# Shaping a minibinder against a Microvirga TonB domain

A glycine lies midway along an exposed helix of the target, a TonB C-terminal domain-containing protein from Microvirga. With no side chain, it leaves a shallow dip in the surface. A 90-residue minibinder is modelled against this helix, and each variant is made from the running best and compared with it. Every structure here is computed, and every verdict on binding is a prediction from a modelled interface, not a measurement.

Target sequence: MFVLMGAIPAQALSKSEKTALVGILVAQIARCYSPAPGQTEAAIIKLHLERNGSVADLQVLEPQPNSETNQAVIQAAERAIRRCAHFEIPAKFGASYDLWKRVTIQLGR

Starting binder: MSEEEKRELLRELDRYLEERQGKNPKALVAVRFIKAVLEKSGDAEDALESVIIYLEYLEKSPDEEVRELAREFKAKAEAALERIREEEAQ

The binder's third helix follows the target helix. Binder D46, E49 and S50 hydrogen-bond to target S16, I53 rests on S16, E17 and A20, Y54 covers A20, G23 and I24, and Y57 reaches I24 and Q28. From the binder's second helix, F33 meets target T19 and G23, V37 meets T19, and K26 sits near the like-charged R31.

## S50->W, I53->W and P62->Y

Probably, S50->W, I53->W and P62->Y leave the binder binding the target far less tightly. Binder S50 and I53 fit closely around target S16, while P62, in a loop, only grazes R31. The variant has no reliable docked position. Two tryptophans may be too bulky here, though no swap is tested alone.

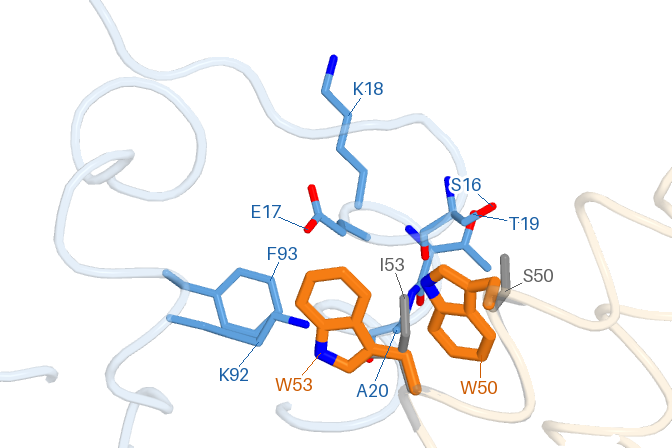
I53->W and S50->W laid onto the earlier pose near target S16, T19 and A20, with old side chains gray, new ones orange and target residues blue. Only one of the repeated predictions is pictured each time, with dashes for its possible hydrogen bonds; the discussion ignores those that don't recur across predictions.

## E49->Q

After E49->Q, the binder is predicted to hold the target about as tightly as the running best does. Glutamine still touches target S16 but loses the glutamate's hydrogen bond, so that bond and the charge seem dispensable. The starting design stays.

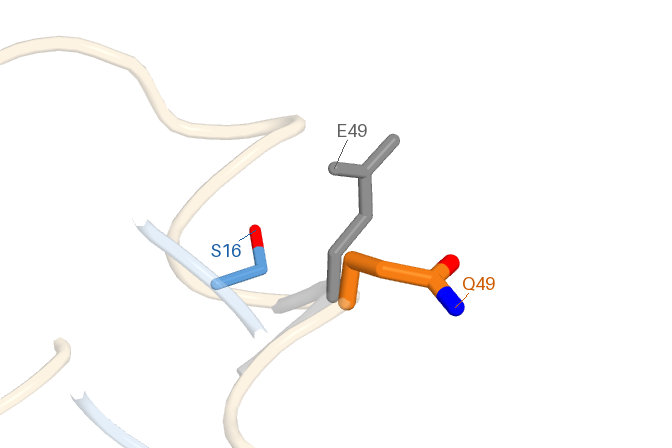
E49->Q beside target S16.

## V37->S and I53->Y

V37->S with I53->Y likely makes a much looser binder, and no convincing complex forms. Serine removes nonpolar surface from beside target T19, while tyrosine brings a long ring to where isoleucine fits against S16, E17 and A20. Either could be responsible.

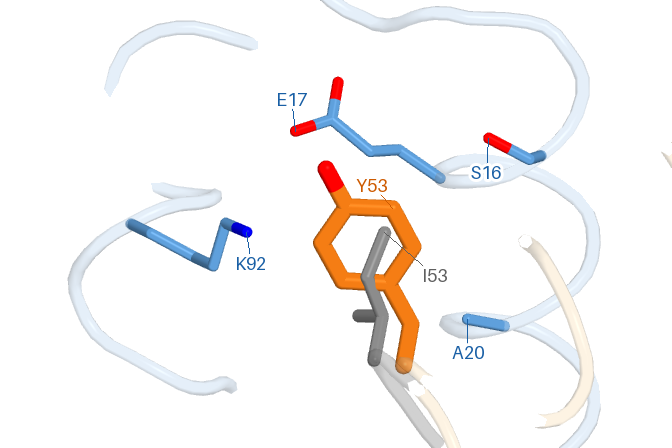
I53->Y near target S16, E17, A20 and K92.

## F33->Y and E49->I

With F33->Y and E49->I in place, predicted binding is far weaker, with no dependable pose. Binder F33 lies against target T19 and G23, where an added hydroxyl may lack room or a partner. Isoleucine at 49 cannot hydrogen-bond to S16, but neither did the tolerated glutamine, so that loss alone is an unlikely explanation.

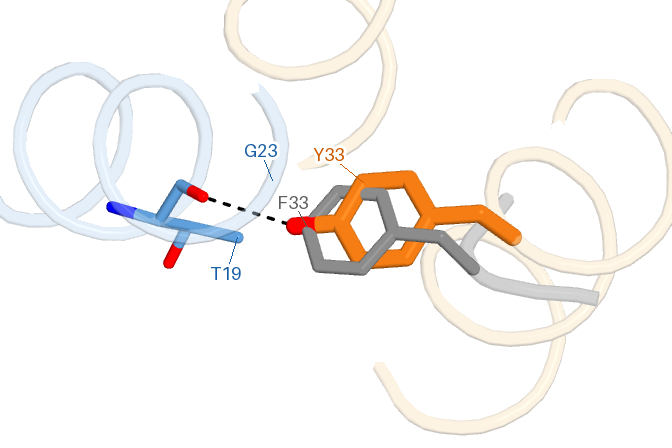
F33->Y over target T19 and G23.

## Y54->N and P62->F

In silico, Y54->N and P62->F should sharply lower affinity, and the binder's placement becomes uncertain. Asparagine is too short and polar to replace a ring spread over target A20, G23 and I24. That seems the likelier cause, since binder P62 scarcely reaches R31, but replacing a proline could also disturb its loop.

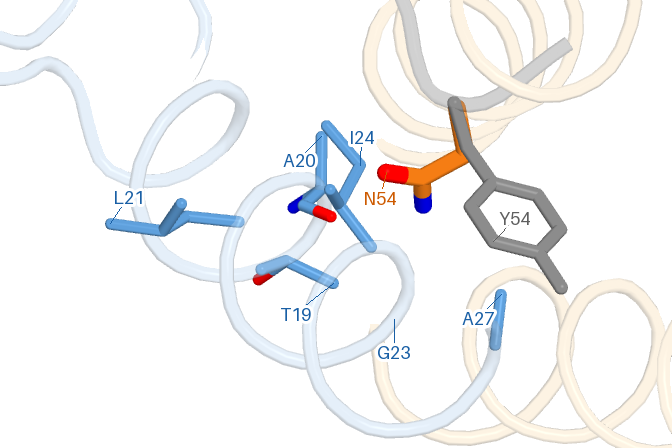
Y54->N laid onto the earlier pose, near target A20, G23 and I24.

## F33->S and Y54->Q

The binder with F33->S and Y54->Q should bind much less avidly than the running best. Both rings that meet target G23 give way to polar side chains, and the model finds no settled complex. A glycine lets flat rings approach the helix backbone, a fit that is probably lost here.

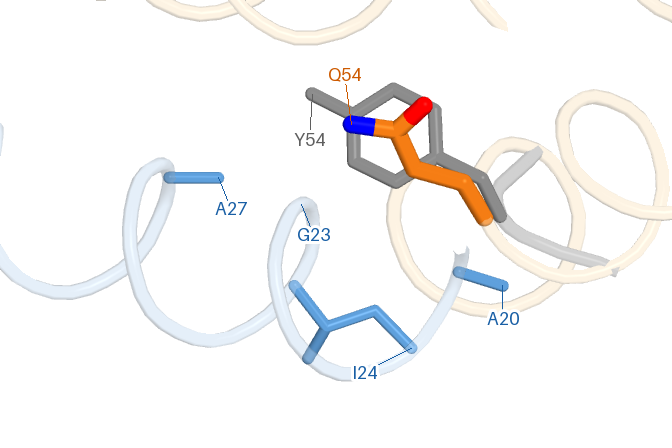
Y54->Q near target A20, G23, I24 and A27.

## D46->N and L58->M

Probably, D46->N and L58->M leave the binder binding just as tightly. Binder N46 keeps the backbone hydrogen bond to target S16, bonds to it further and touches K15. M58 settles against target A27, which leucine only brushed. However, binder S50 loses its bond to the S16 backbone, and the gains and loss may cancel. Neither swap is kept.

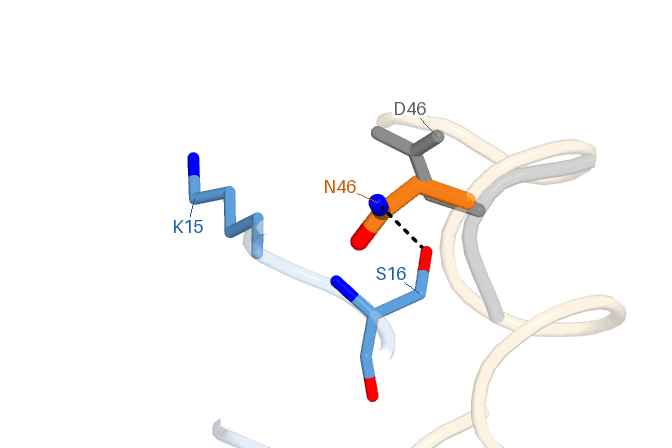
D46->N beside target K15 and S16.

## D46->N, E49->S and Y57->S

After D46->N, E49->S and Y57->S, the modelled binder holds on far more loosely and lacks a trustworthy pose. N46 was tolerated in the previous variant, so suspicion falls on the serines. Binder Y57 both covers target I24 and Q28 and hydrogen-bonds to Q28, a reach serine cannot match. Shortening E49 may contribute too.

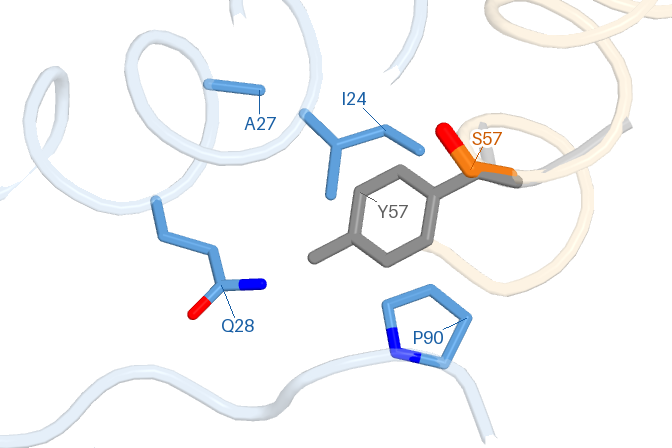
Y57->S laid onto the earlier pose, near target I24, A27 and Q28.

## L17->V

L17->V likely makes a tighter binder, and it becomes the running best. Position 17 lies in the binder's first helix and has no lasting target contact with either side chain. The only interface change is that binder Y54 loses touch with target A20, which does not explain the gain. A shift within the binder's own fold is possible.

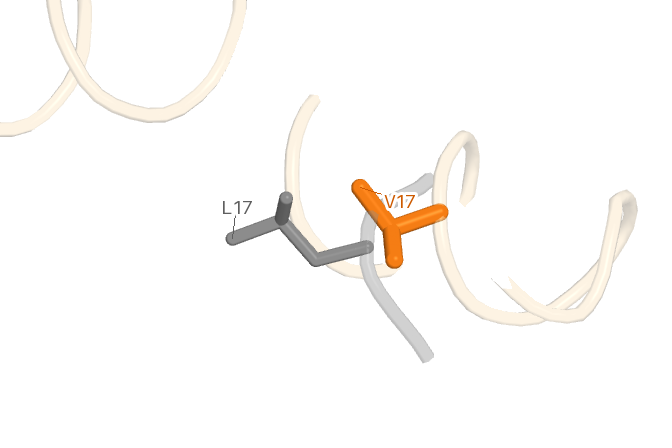
L17->V, with no target residue near enough to be drawn.

## K26->Q and Y54->F

With K26->Q and Y54->F in place, predicted binding is stronger, and both are carried forward. Binder K26 has no steady contact in the running best, whereas neutral Q26 lies against target R31, plausibly because the charges no longer repel. F54 keeps tyrosine's contacts with G23 and I24, so the hydroxyl appears unnecessary. The credit cannot be divided between the swaps.

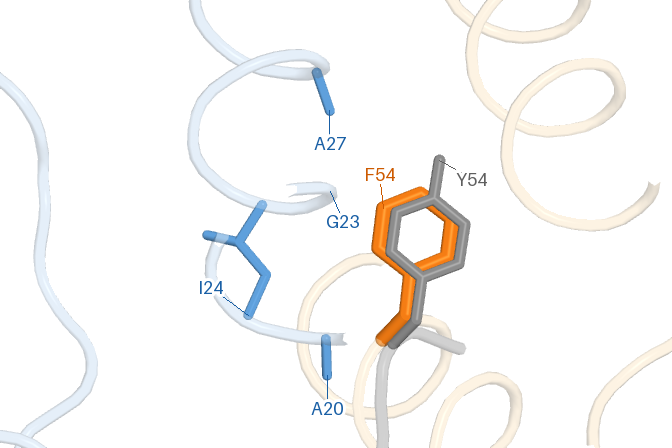
Y54->F over target A20, G23, I24 and A27.

## S41->I

In silico, S41->I should leave affinity about unchanged. Isoleucine extends from a binder loop to target T19, which serine did not steadily reach. This contact at the edge of the interface seems to add little, and the running best stands.

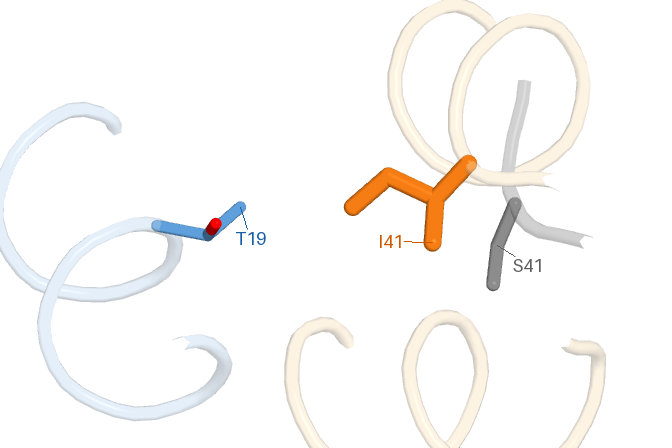
S41->I beside target T19.

## S50->T and F54->E

The binder with S50->T and F54->E should bind far less avidly. T50 still hydrogen-bonds to target S16, touches T19 and adds A20. E54 keeps G23 but loses I24. Elsewhere, binder F33 gains target V22 and E49 loses its bond to S16. Placing a charge on the nonpolar patch is the likeliest cost, although threonine may also shift the fit.

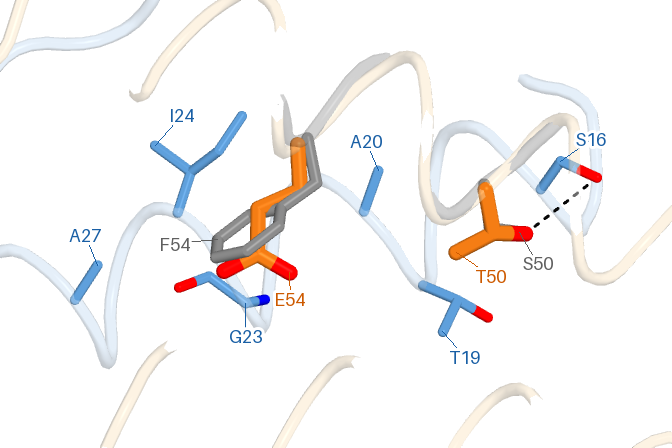
S50->T and F54->E along the target helix, near S16, A20, G23 and I24.

## V29->W

Probably, V29->W leaves the binder binding less tightly. Valine touches only target A30, while tryptophan spreads over V26, A30, Y33, L107 and G108, and binder R32 gains target R109. These added contacts do not explain the decline. The large ring may strain the fit, a reminder that more contact need not mean a better design.

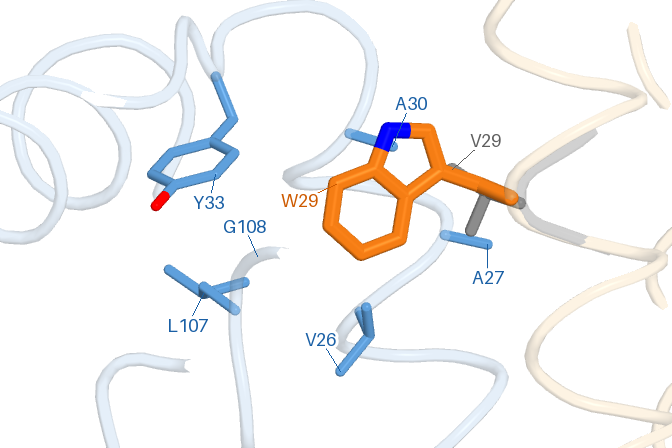
V29->W among target V26, A30, Y33, L107 and G108.

## V29->L and F33->M

After V29->L and F33->M, the binder is expected to hold on about as tightly as the running best. L29 keeps target A30, and M33 trades T19 and G23 for V26 and A27. Binder K40 picks up T19, while Q26 loses R31. A flexible nonpolar side chain can apparently stand in for the ring at 33, but neither swap is kept.

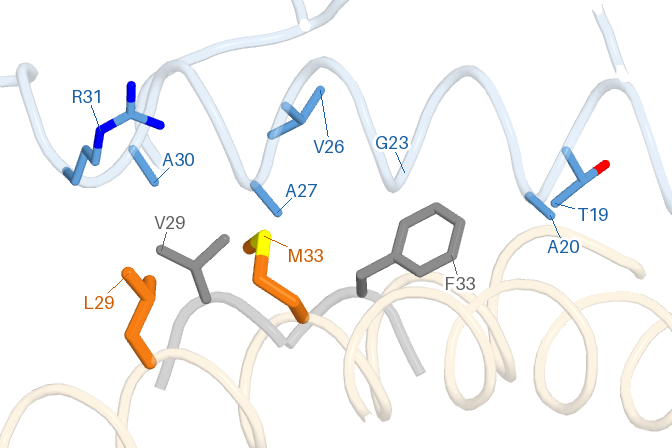
F33->M and V29->L near target T19, G23, V26, A27 and A30.

## S41->I, D46->E and E82->R

S41->I, D46->E and E82->R likely make a tighter binder, and all three enter the running best. Binder E46 keeps the backbone hydrogen bond to target S16 and now reaches K15, whose positive charge may suit it. I41 just grazes T19, R82 has no steady contact from the fourth helix, and S50 loses its bond to the S16 backbone. Since S41->I alone changed little, E46, R82 or the combination probably matters.

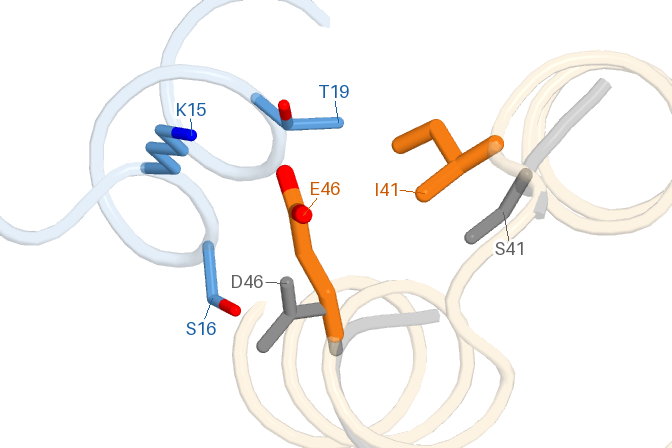
D46->E and S41->I near target K15, S16 and T19.

## E8->K and L9->I

With E8->K and L9->I in place, predicted binding is about the same, and the running best stands. Both positions lie in the binder's first helix without steady target contacts, before or after, which may be why even a charge reversal has little effect.

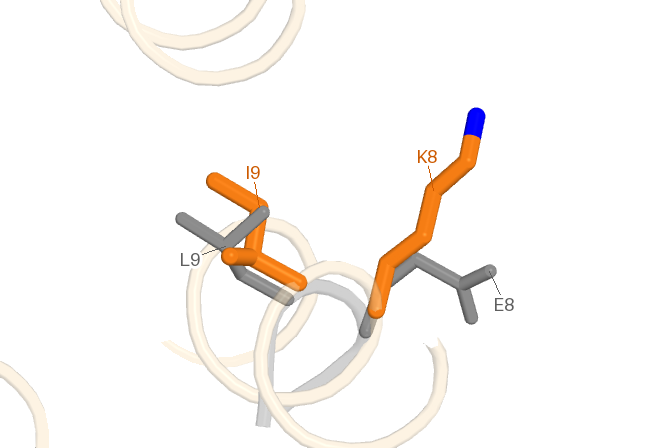
E8->K and L9->I, with no target residue near enough to be drawn.

## I53->Y and Y57->V

In silico, I53->Y and Y57->V should greatly lower affinity, and no credible pose remains. Tyrosine again puts a ring where isoleucine fits against target S16, E17 and A20. Valine at 57 is short and cannot hydrogen-bond to Q28. Either change could unseat the binder's third helix.

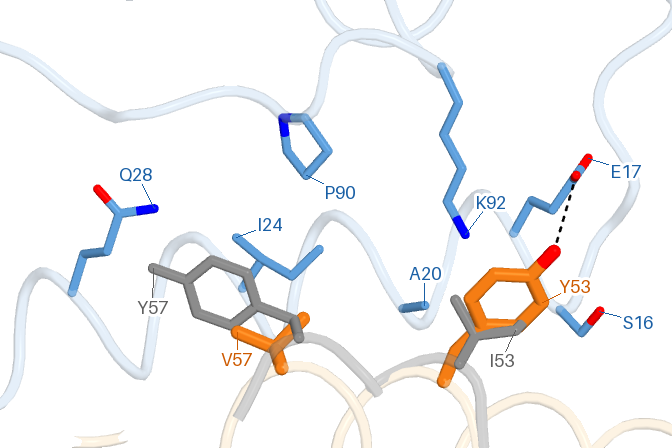
I53->Y and Y57->V near target S16, A20, I24 and Q28.

## L9->I

The binder with L9->I alone should bind about as avidly as the running best. Neither side chain steadily touches the target, and the binder seems to tolerate the altered branching. The swap is not kept.

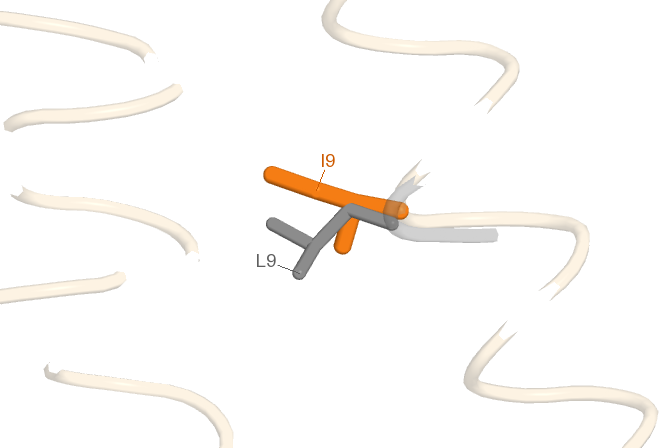
L9->I, with no target residue near enough to be drawn.

## S50->N

Probably, S50->N leaves the binder binding far less tightly, with no well-defined complex. Binder S50 nestles against target S16 and T19 even without its earlier hydrogen bond. Asparagine is also polar but larger, which suggests that space is the constraint. This fits the poor results of variants carrying tryptophan or threonine here.

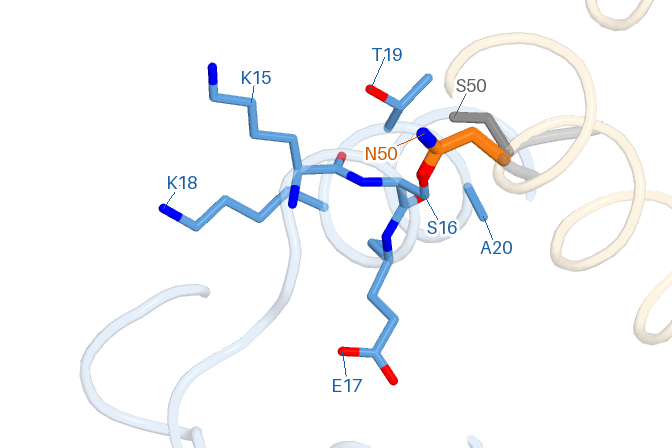
S50->N laid onto the earlier pose, near target S16, T19 and A20.

## The resulting design

The best design overall carries L17->V, K26->Q, S41->I, D46->E, Y54->F and E82->R. It is predicted to bind far better than the start, and its interface is modelled with confidence.

Final binder: MSEEEKRELLRELDRYVEERQGKNPQALVAVRFIKAVLEKIGDAEEALESVIIFLEYLEKSPDEEVRELAREFKAKAEAALRRIREEEAQ

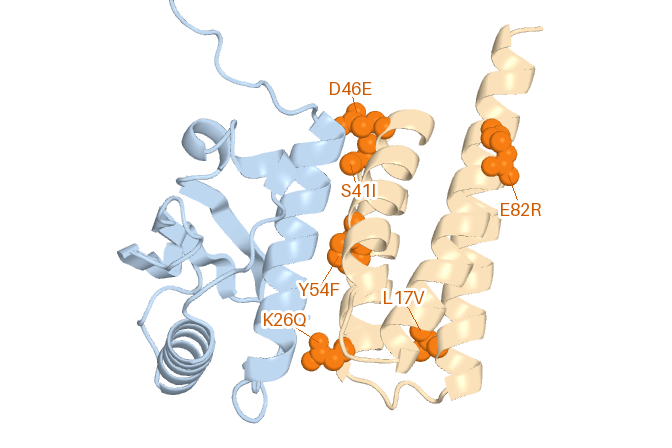
The final complex, with the target pale blue, the binder pale orange and the side chains that differ from the start as orange spheres.

## What this target wants

The predictions favor a binder helix that lies closely along the target from K15 to Q28. At binder position 50 they favor a small serine against target S16 and T19, and at 53 an isoleucine against S16, E17 and A20. Position 54 suits an aromatic ring over A20, G23 and I24, with no need for a hydroxyl. At 57, tyrosine covers I24 and hydrogen-bonds to Q28. The evidence at 53, 54 and 57 comes from combined swaps.

Around this core, the predictions favor a nonpolar phenylalanine or methionine at binder 33 and a modest valine or leucine at 29, beside target A30. The best design also has neutral glutamine at 26 facing target R31, and glutamate at 46 beside K15 and S16, though neither was tested alone. Position 49 accepts glutamate or glutamine. Positions away from the interface can matter too, as V17 suggests.

The predictions argue against enlarging binder position 50, placing rings at 53 or tryptophan at 29, shortening 57, and using serine or tyrosine at 33 or a polar, nonaromatic side chain at 54. Overall, they favor a close fit to the target helix over simply adding contacts.